User: The target is the helix-turn-helix domain protein from Alienimonas californiensis: MLSPFPPVESNDPFRVLLTPREAADVLGISERKLRDVTVPHGNLPRVMVGRCVRYRPAALEAWAAGREEAAAGDD

The starting binder is a nanobody, numbered sequentially along its chain: QVQLQESGGGTVQPGGSLKLSCSAAPESFRKLGVMGWFRQAPGQEREFVAGISLRLKLTYYADSVKGRFTISRDNAMNAVYLQMNSVKAEDTAVYYCAAADYLPESSSPESFDYWGQGTQVTVSS

Predicted starting complex, target first:
Amino acid sequence: MLSPFPPVESNDPFRVLLTPREAADVLGISERKLRDVTVPHGNLPRVMVGRCVRYRPAALEAWAAGREEAAAGDD
Amino acid sequence: QVQLQESGGGTVQPGGSLKLSCSAAPESFRKLGVMGWFRQAPGQEREFVAGISLRLKLTYYADSVKGRFTISRDNAMNAVYLQMNSVKAEDTAVYYCAAADYLPESSSPESFDYWGQGTQVTVSS
């Protein structure tokens, strides 16, 4: 059973899910690094469509923004 | 509060081209997650046209403009551009620059936080 599954007829461009390769390209990192930062190994949320991992663009953007804040001033 | 400045509107013949631009102050541009364009024709609701993530390498287009319009960013000018090619009469509208602090979960106007004043684009023969 596929869950959660995006609607076949979704026309909203912001609701399109990304594959791991696409998400890694968007973030400028390797797929290995992407896996390492993705739940449960890290804090980047994922979406499971059956056995396939997918990513919401809004989740990638929020994760990237949090990394900018950590890199910019902490530690 | 982010202030957006649009320019580039005007009259263009069917099949022609026009380039819209939208800029923000550098400090605003650096913290926005998305900028883009909506349009509104008389008697119609405001509809999404195109958007670009300022943090990711992602662009977004309404189906009605795919292949004809291109959105791009210019970090040196703190601006985004909408290149409108192969324009049609149905592209006639007021075009609004819009932005948000984070990439939205939908293309609804309610998902965008900041708005420009609008610039008229008229496609006429």
């Amino acid at each position: 059973m596929l869950s959660p599954f995006p609607p076949v007829e979704s026309n909203d461009p912001f609701r399109v899910l990304l594959t791991p390769r696409e998400a890694a390209d968007v973030l400028g990192i390797s797929e290995r690094k992407l896996r390492d930062v993705t739940v449960p190994h890290g804090n980047l949320p994922r979406v499971m469509v059956g056995r396939c991992v997918r990513y919401r663009p809004a989740a990638l953007e929020a994760w990237a923004a949090g990394r900018e804040e950590a890199a910019a001033g902490d530690d | 509060q982010v202030q957006l400045q649009e320019s580039g509107g005007g009259t263009v013949q069917p099949g022609g081209s026009l380039k819209l631009s939208c800029s923000a102050a550098p400090e605003s541009f650096r913290k926005l997650g998305v900028m883009g364009w909506f349009r509104q024709a008389p008697g119609q609701e405001r509809e999404f046209v195109a958007g670009i993530s300022l943090r990711l390498k992602l662009t977004y287009y309404a189906d009605s403009v795919k292949g004809r319009f291109t959105i791009s960013r210019d970090n040196a000018m703190n601006a985004v551009y909408l290149q409108m090619n192969s324009v049609k009469a149905e592209d006639t509208a007021v075009y609004y620059c819009a932005a948000a602090d984070y990439l939205p979960e939908s293309s609804s106007p309610e998902s965008f936080d900041y708005w420009g004043q609008g610039t008229q684009v008229t496609v006429s023969s």

Expert: All structures and binding effects discussed here are computed, not measured.

User: What would you expect from L103F+S107R in the first round?

Expert: Expect far weaker binding, with no reliable pose predicted. In the starting binder's CDR3, L103 rests against the target's F14, P57, A58 and E61, while S107 hydrogen-bonds to target D12 beside P13 and F14. Arginine may be too long for that spot, but the two effects can't be separated. The starting design remains the reference.

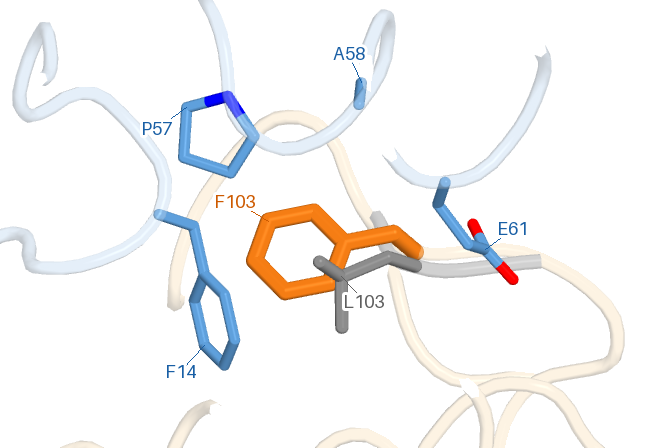
L103F near target F14, P57, A58 and E61, with the old side chain gray, the new one orange and target residues blue. Throughout, dashed lines are the polar contacts of just the one model drawn; the description keeps to bonds found in a majority of the models.

User: Your verdict on Y60R+S107R: tighter, looser or the same?

Expert: Much looser, by prediction, again without a dependable pose. The binder's Y60, in CDR2, lies against target P13 and F14, and arginine is probably a poor substitute for a ring on those nonpolar surfaces. S107R appears in both rounds so far, making it suspect, though never on its own.

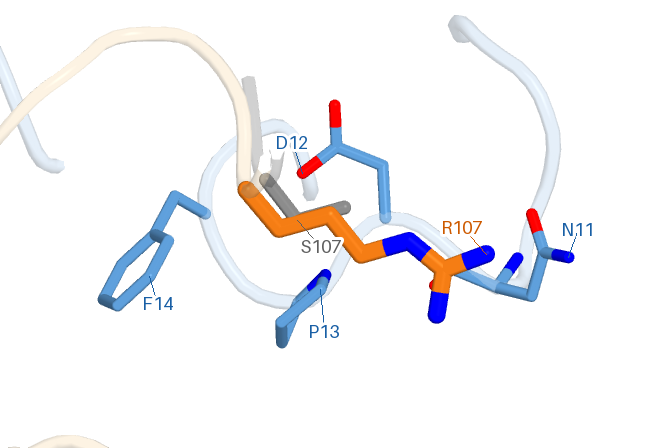
S107R near target D12, P13 and F14.

User: I'm thinking about R55K+L56Q+L58W+L103V. Worth it?

Expert: Probably not; binding is predicted to fall sharply, and the complex can't be placed reliably. The binder's R55 forms a salt bridge with target E61, and its L56 and L58 cover a hydrophobic patch around target V26. Making one leucine polar and the other bulky could spoil that fit, as could shortening binder L103.

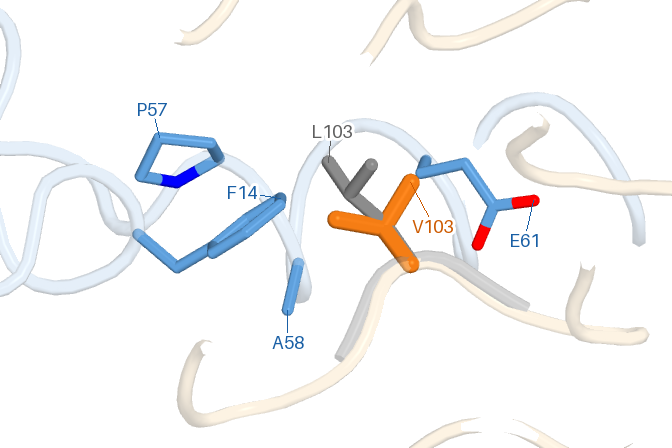
L103V laid onto the reference's pose, near target F14, P57, A58 and E61.

User: Does P104I hurt or help?

Expert: It helps, according to the prediction, and becomes the reference. Isoleucine touches target F14 just as proline does, but the surroundings shift. Binder V34 reaches target F14, binder S53 hydrogen-bonds to target E61, and binder L56 meets target L27. Meanwhile binder L103 leaves target F14 and P57. Removing proline's backbone constraint may let the loops settle differently.

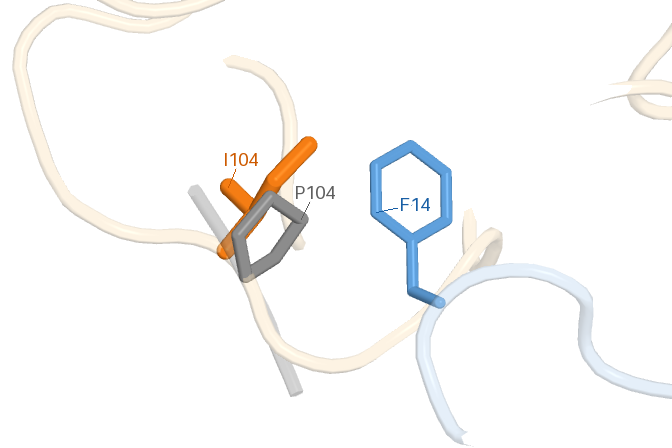
P104I beside target F14.

User: Would S53Y+L58V+Y60K+E105D hurt the binder's grip?

Expert: Yes, the predicted grip is far weaker, with no trustworthy pose. Tyrosine replaces the small serine bonded to target E61, valine offers less reach toward target V26 and P57, and lysine removes the ring against target P13 and F14. Aspartate shortens the binder side chain that pairs with target R56. Any of these could contribute.

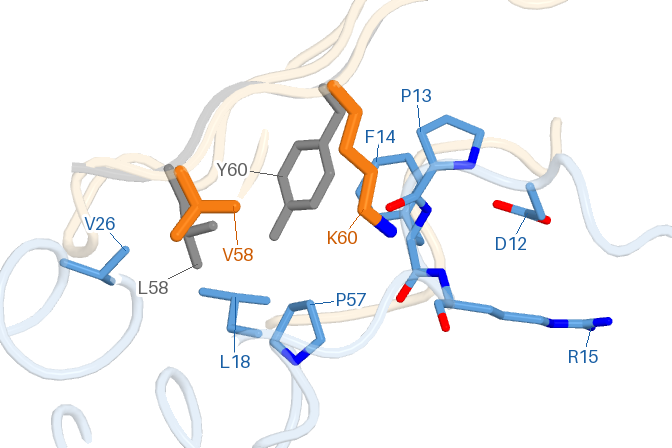
L58V and Y60K laid onto the reference's pose, near target P13, F14, V26 and P57.

User: Would swapping the reference for its L103F variant improve our hit?

Expert: No, it is a predicted setback. The reference's leucine touches target E61 and A62, whereas phenylalanine reaches target F14, P57, A58 and E61. However, binder V34 and I104 both lose touch with target F14. In this version of the loop, the ring seems to gain its place at its neighbors' expense.

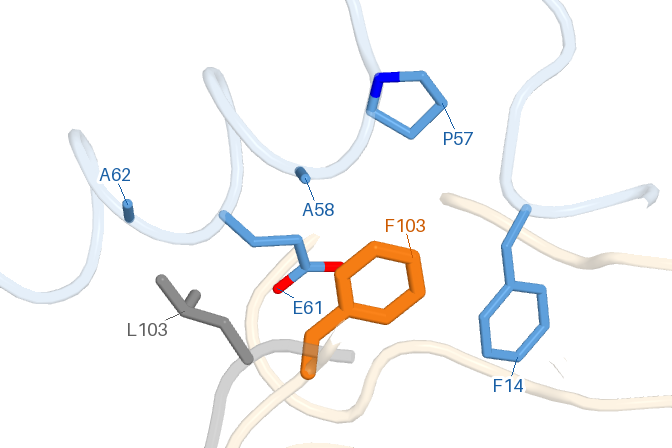
L103F among target F14, P57, A58, E61 and A62.

User: What would you expect from L58M+Y60N+L103Y+S107A?

Expert: Expect much weaker binding; no convincing pose emerges. Asparagine gives up the binder's aromatic cover over target P13, F14 and P57, and alanine lacks the hydroxyl that bonds to target D12. Both are plausible costs, but the methionine and tyrosine may matter too.

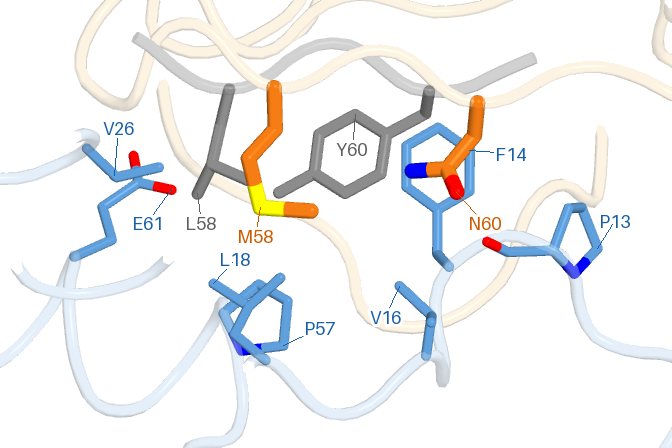
Y60N and L58M near target P13, F14, V26 and P57.

User: L54K+R55T: tighter, looser or the same?

Expert: Tighter in the prediction, so both enter the reference. In CDR2, L54 has no steady target contact, while R55 forms salt bridges with target E61 and E68. Afterward those bridges are gone, but the backbone of binder K54, T55 and L56 hydrogen-bonds to target E61, as does the threonine side chain. A loop wrapped closely around this glutamate may be worth more than exposed charge pairs, though neither replacement can claim the gain alone.

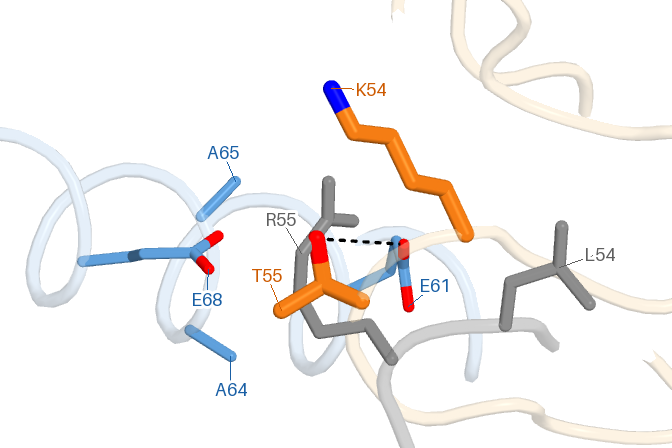
R55T and L54K near target E61, A64, A65 and E68.

User: Is T55R+I104P worth trying?

Expert: Probably not; a large drop in binding is predicted. Arginine restores the salt bridges with target E61 and E68, and with proline back, binder L103 returns to target F14 and P57. But the backbone bonds from binder positions 54 to 56 to target E61 disappear. Lysine 54 is still present, so it evidently can't maintain that arrangement alone.

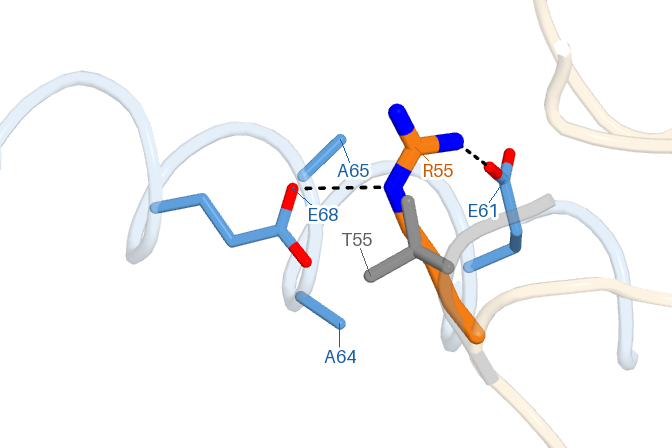
T55R near target E61, A64, A65 and E68.

User: Say whether V34F+T55V+A100V+D101T hurts or helps.

Expert: It hurts predicted binding. Valine at binder position 55 keeps the backbone bond to target E61 but has no hydroxyl to add its own. F34, in CDR1, touches target F14 as V34 does, and binder positions 100 and 101 make no steady target contact either way. Binder L56 also loses target V26, and binder Y60 loses target P57, so the cost may be spread across the interface.

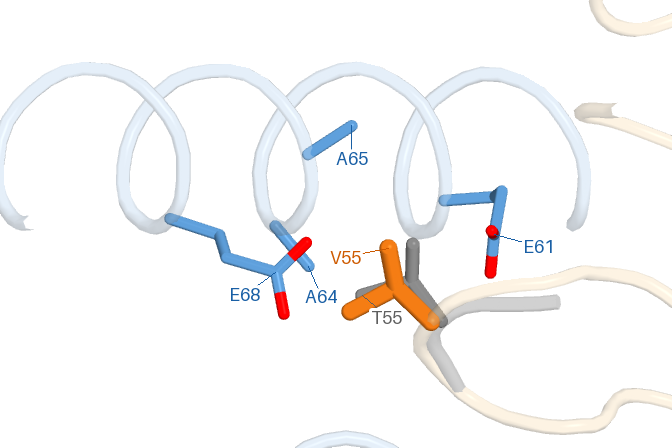
T55V near target E61, A64, A65 and E68.

User: Would S53A+E105N weaken the grip?

Expert: Yes, severely in the prediction, which yields no reliable pose. Alanine removes binder S53's hydrogen bond to target E61, and neutral asparagine can't reproduce binder E105's salt bridge with target R56. Losing polar anchors in both CDR2 and CDR3 may be too much at once.

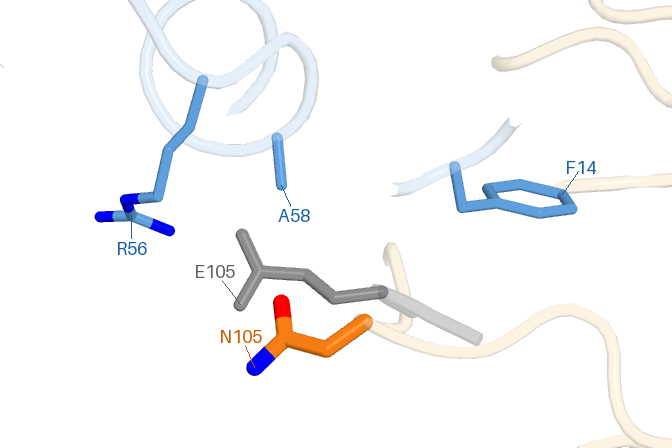
E105N laid onto the reference's pose, near target F14, R56 and A58.

User: Would moving to V34F+D101T+L103F+I104P improve on the reference?

Expert: Yes, an improvement is predicted, and this becomes the reference. Binder F103 spans target F14, P57, A58 and E61, and this time binder positions 34 and 104 both stay against target F14. Binder T55 gains a hydrogen bond to target E68, although binder E105 loses its salt bridge, and T101 makes no steady contact.

Each of these replacements has appeared in an unfavorable round, so context matters. Proline may shape the loop to accommodate F103, but no variant isolates that effect.

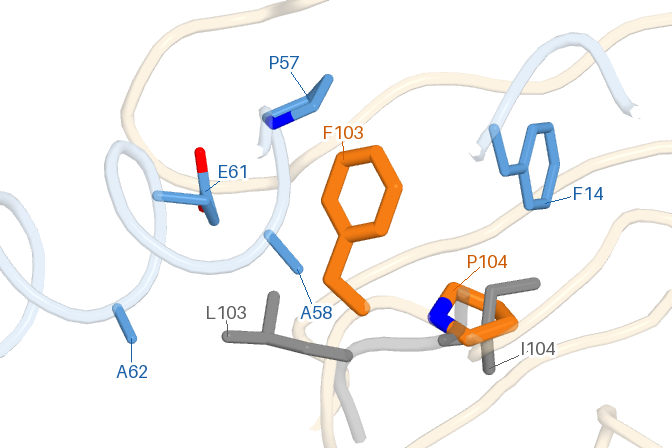
L103F and I104P near target F14, P57, A58 and E61.

User: What should I expect from F34Y+S53A+T55Y+F103G?

Expert: Expect far weaker binding. Glycine leaves binder position 103 without any steady target contact, and A53 can't hydrogen-bond to target E61. The binder's Y34 newly touches target E61, and its Y55 trades side-chain bonds to target E61 and E68 for one to E69. These additions apparently don't make up for the missing ring and serine hydroxyl.

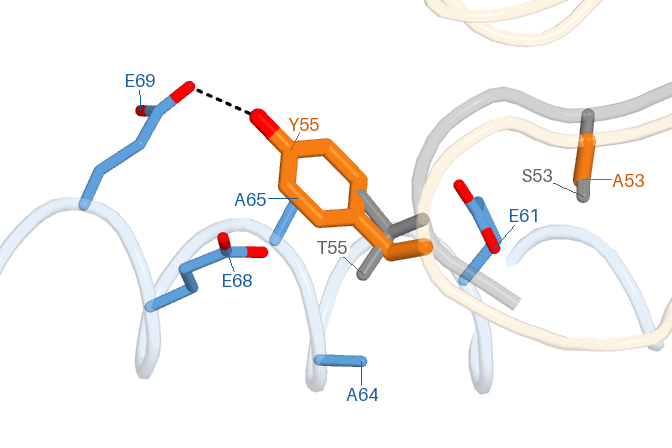
T55Y and S53A near target E61, A65, E68 and E69.

User: And your verdict on Y60A+F103Q?

Expert: Much looser, as modelled. Binder A60 keeps target F14 but loses P13, and binder Q103 retains only target A58. Binder F112 also comes away from target F14. The salt bridge from binder E105 to target R56 returns, which suggests that it can't compensate for stripping away aromatic packing.

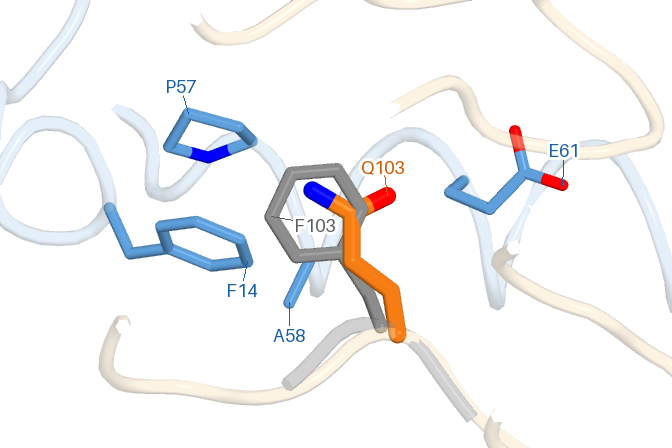
F103Q near target F14, P57, A58 and E61.

User: I'm considering G33A+S53K+S106L+F112P. Worth it?

Expert: Probably not; predicted binding falls steeply, and no pose is dependable. Binder G33 and S106 only graze the target. Lysine at 53 might seem to suit target E61, but it may not fit where serine does. Proline at 112 removes a ring from target F14 and could distort CDR3. The individual costs are unknown.

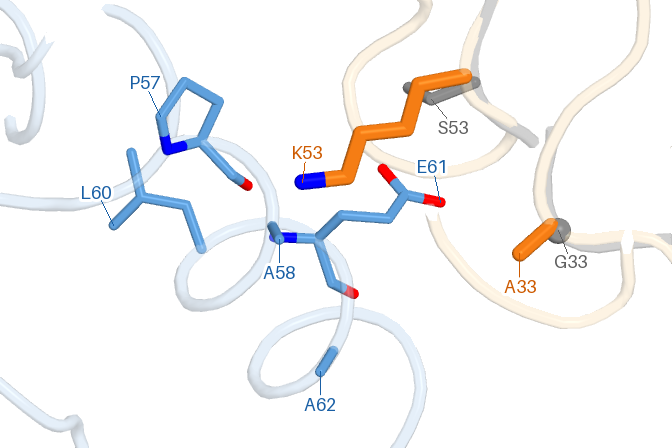
S53K and G33A laid onto the reference's pose, around target E61.

User: Does T55W hurt or help?

Expert: Neither; predicted binding is about the same, and the reference keeps T55. Tryptophan loses threonine's side-chain hydrogen bonds to target E61 and E68, but keeps the backbone bond and lies along target E61, A65 and E68. Broader packing plausibly offsets the lost bonds, so this position need not be small.

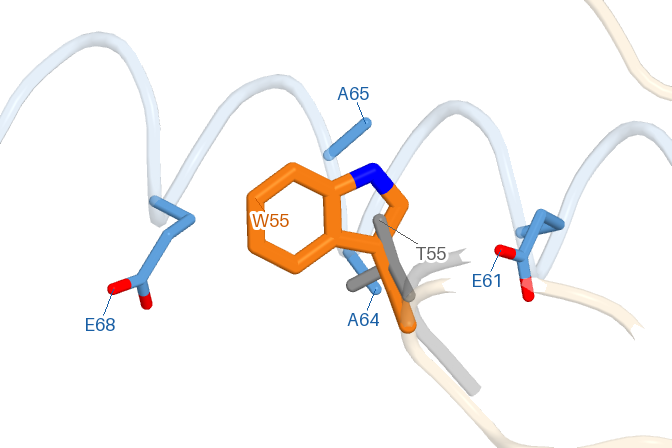
T55W near target E61, A64, A65 and E68.

User: Would S108H hurt the grip?

Expert: No, binding is expected to hold about steady. Serine and histidine alike only brush target D12, and binder T55 slips off target A65 without apparent cost. This CDR3 position seems peripheral, and the reference is unchanged.

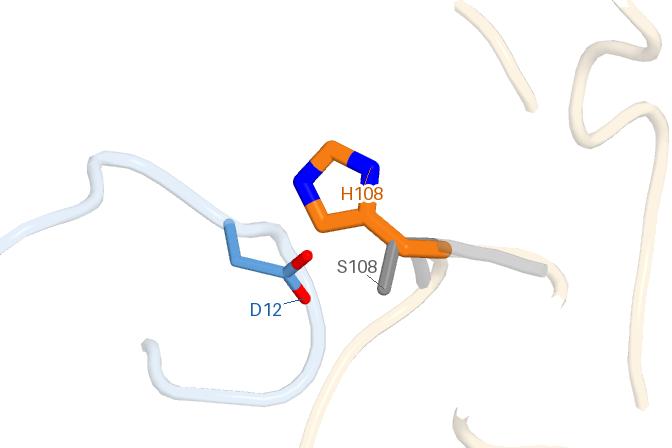
S108H beside target D12.

User: Which design comes out best overall?

Expert: The reference from round twelve, which is predicted to bind far better than the start, with a confidently modelled interface. It carries V34F+L54K+R55T+D101T+L103F, with position 104 back to proline: QVQLQESGGGTVQPGGSLKLSCSAAPESFRKLGFMGWFRQAPGQEREFVAGISKTLKLTYYADSVKGRFTISRDNAMNAVYLQMNSVKAEDTAVYYCAAATYFPESSSPESFDYWGQGTQVTVSS

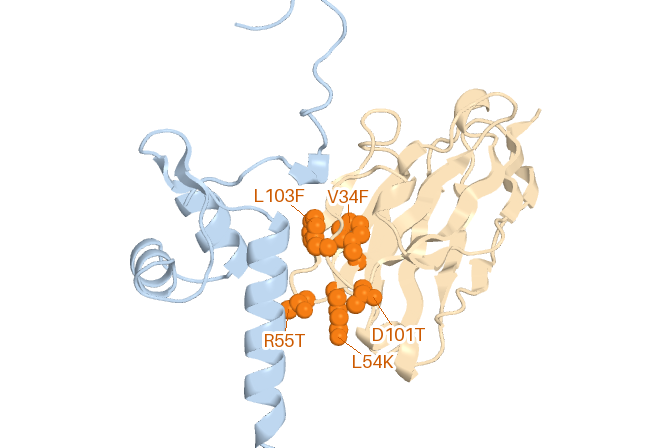
The final complex, with the target pale blue, the binder pale orange and side chains that differ from the start as orange spheres.

User: So what does this target want from a binder?

Expert: The predictions favor a nonpolar, largely aromatic enclosure for target F14, supplied by binder F34, framework F48, Y60, F103, P104 and F112. Positions 103 and 104 are best judged together, since F103 is unfavorable alone beside I104 but belongs to the best design beside P104.

At target E61, they favor hydrogen bonds from binder S53 and the backbone of residues 54 to 56. Threonine or tryptophan suits position 55, while arginine's salt bridges come without those backbone bonds. The leucines at binder positions 56 and 58 cover the hydrophobic patch around target V26, S107 bonds to target D12, and E105's backbone bonds to target R15. Binder position 108 accepts histidine as readily as serine.

The predictions disfavor variants that remove the ring at binder position 60, put small or polar residues at 103, or replace serine 53 or 107. Those warnings all come from combined replacements, so each is less certain individually.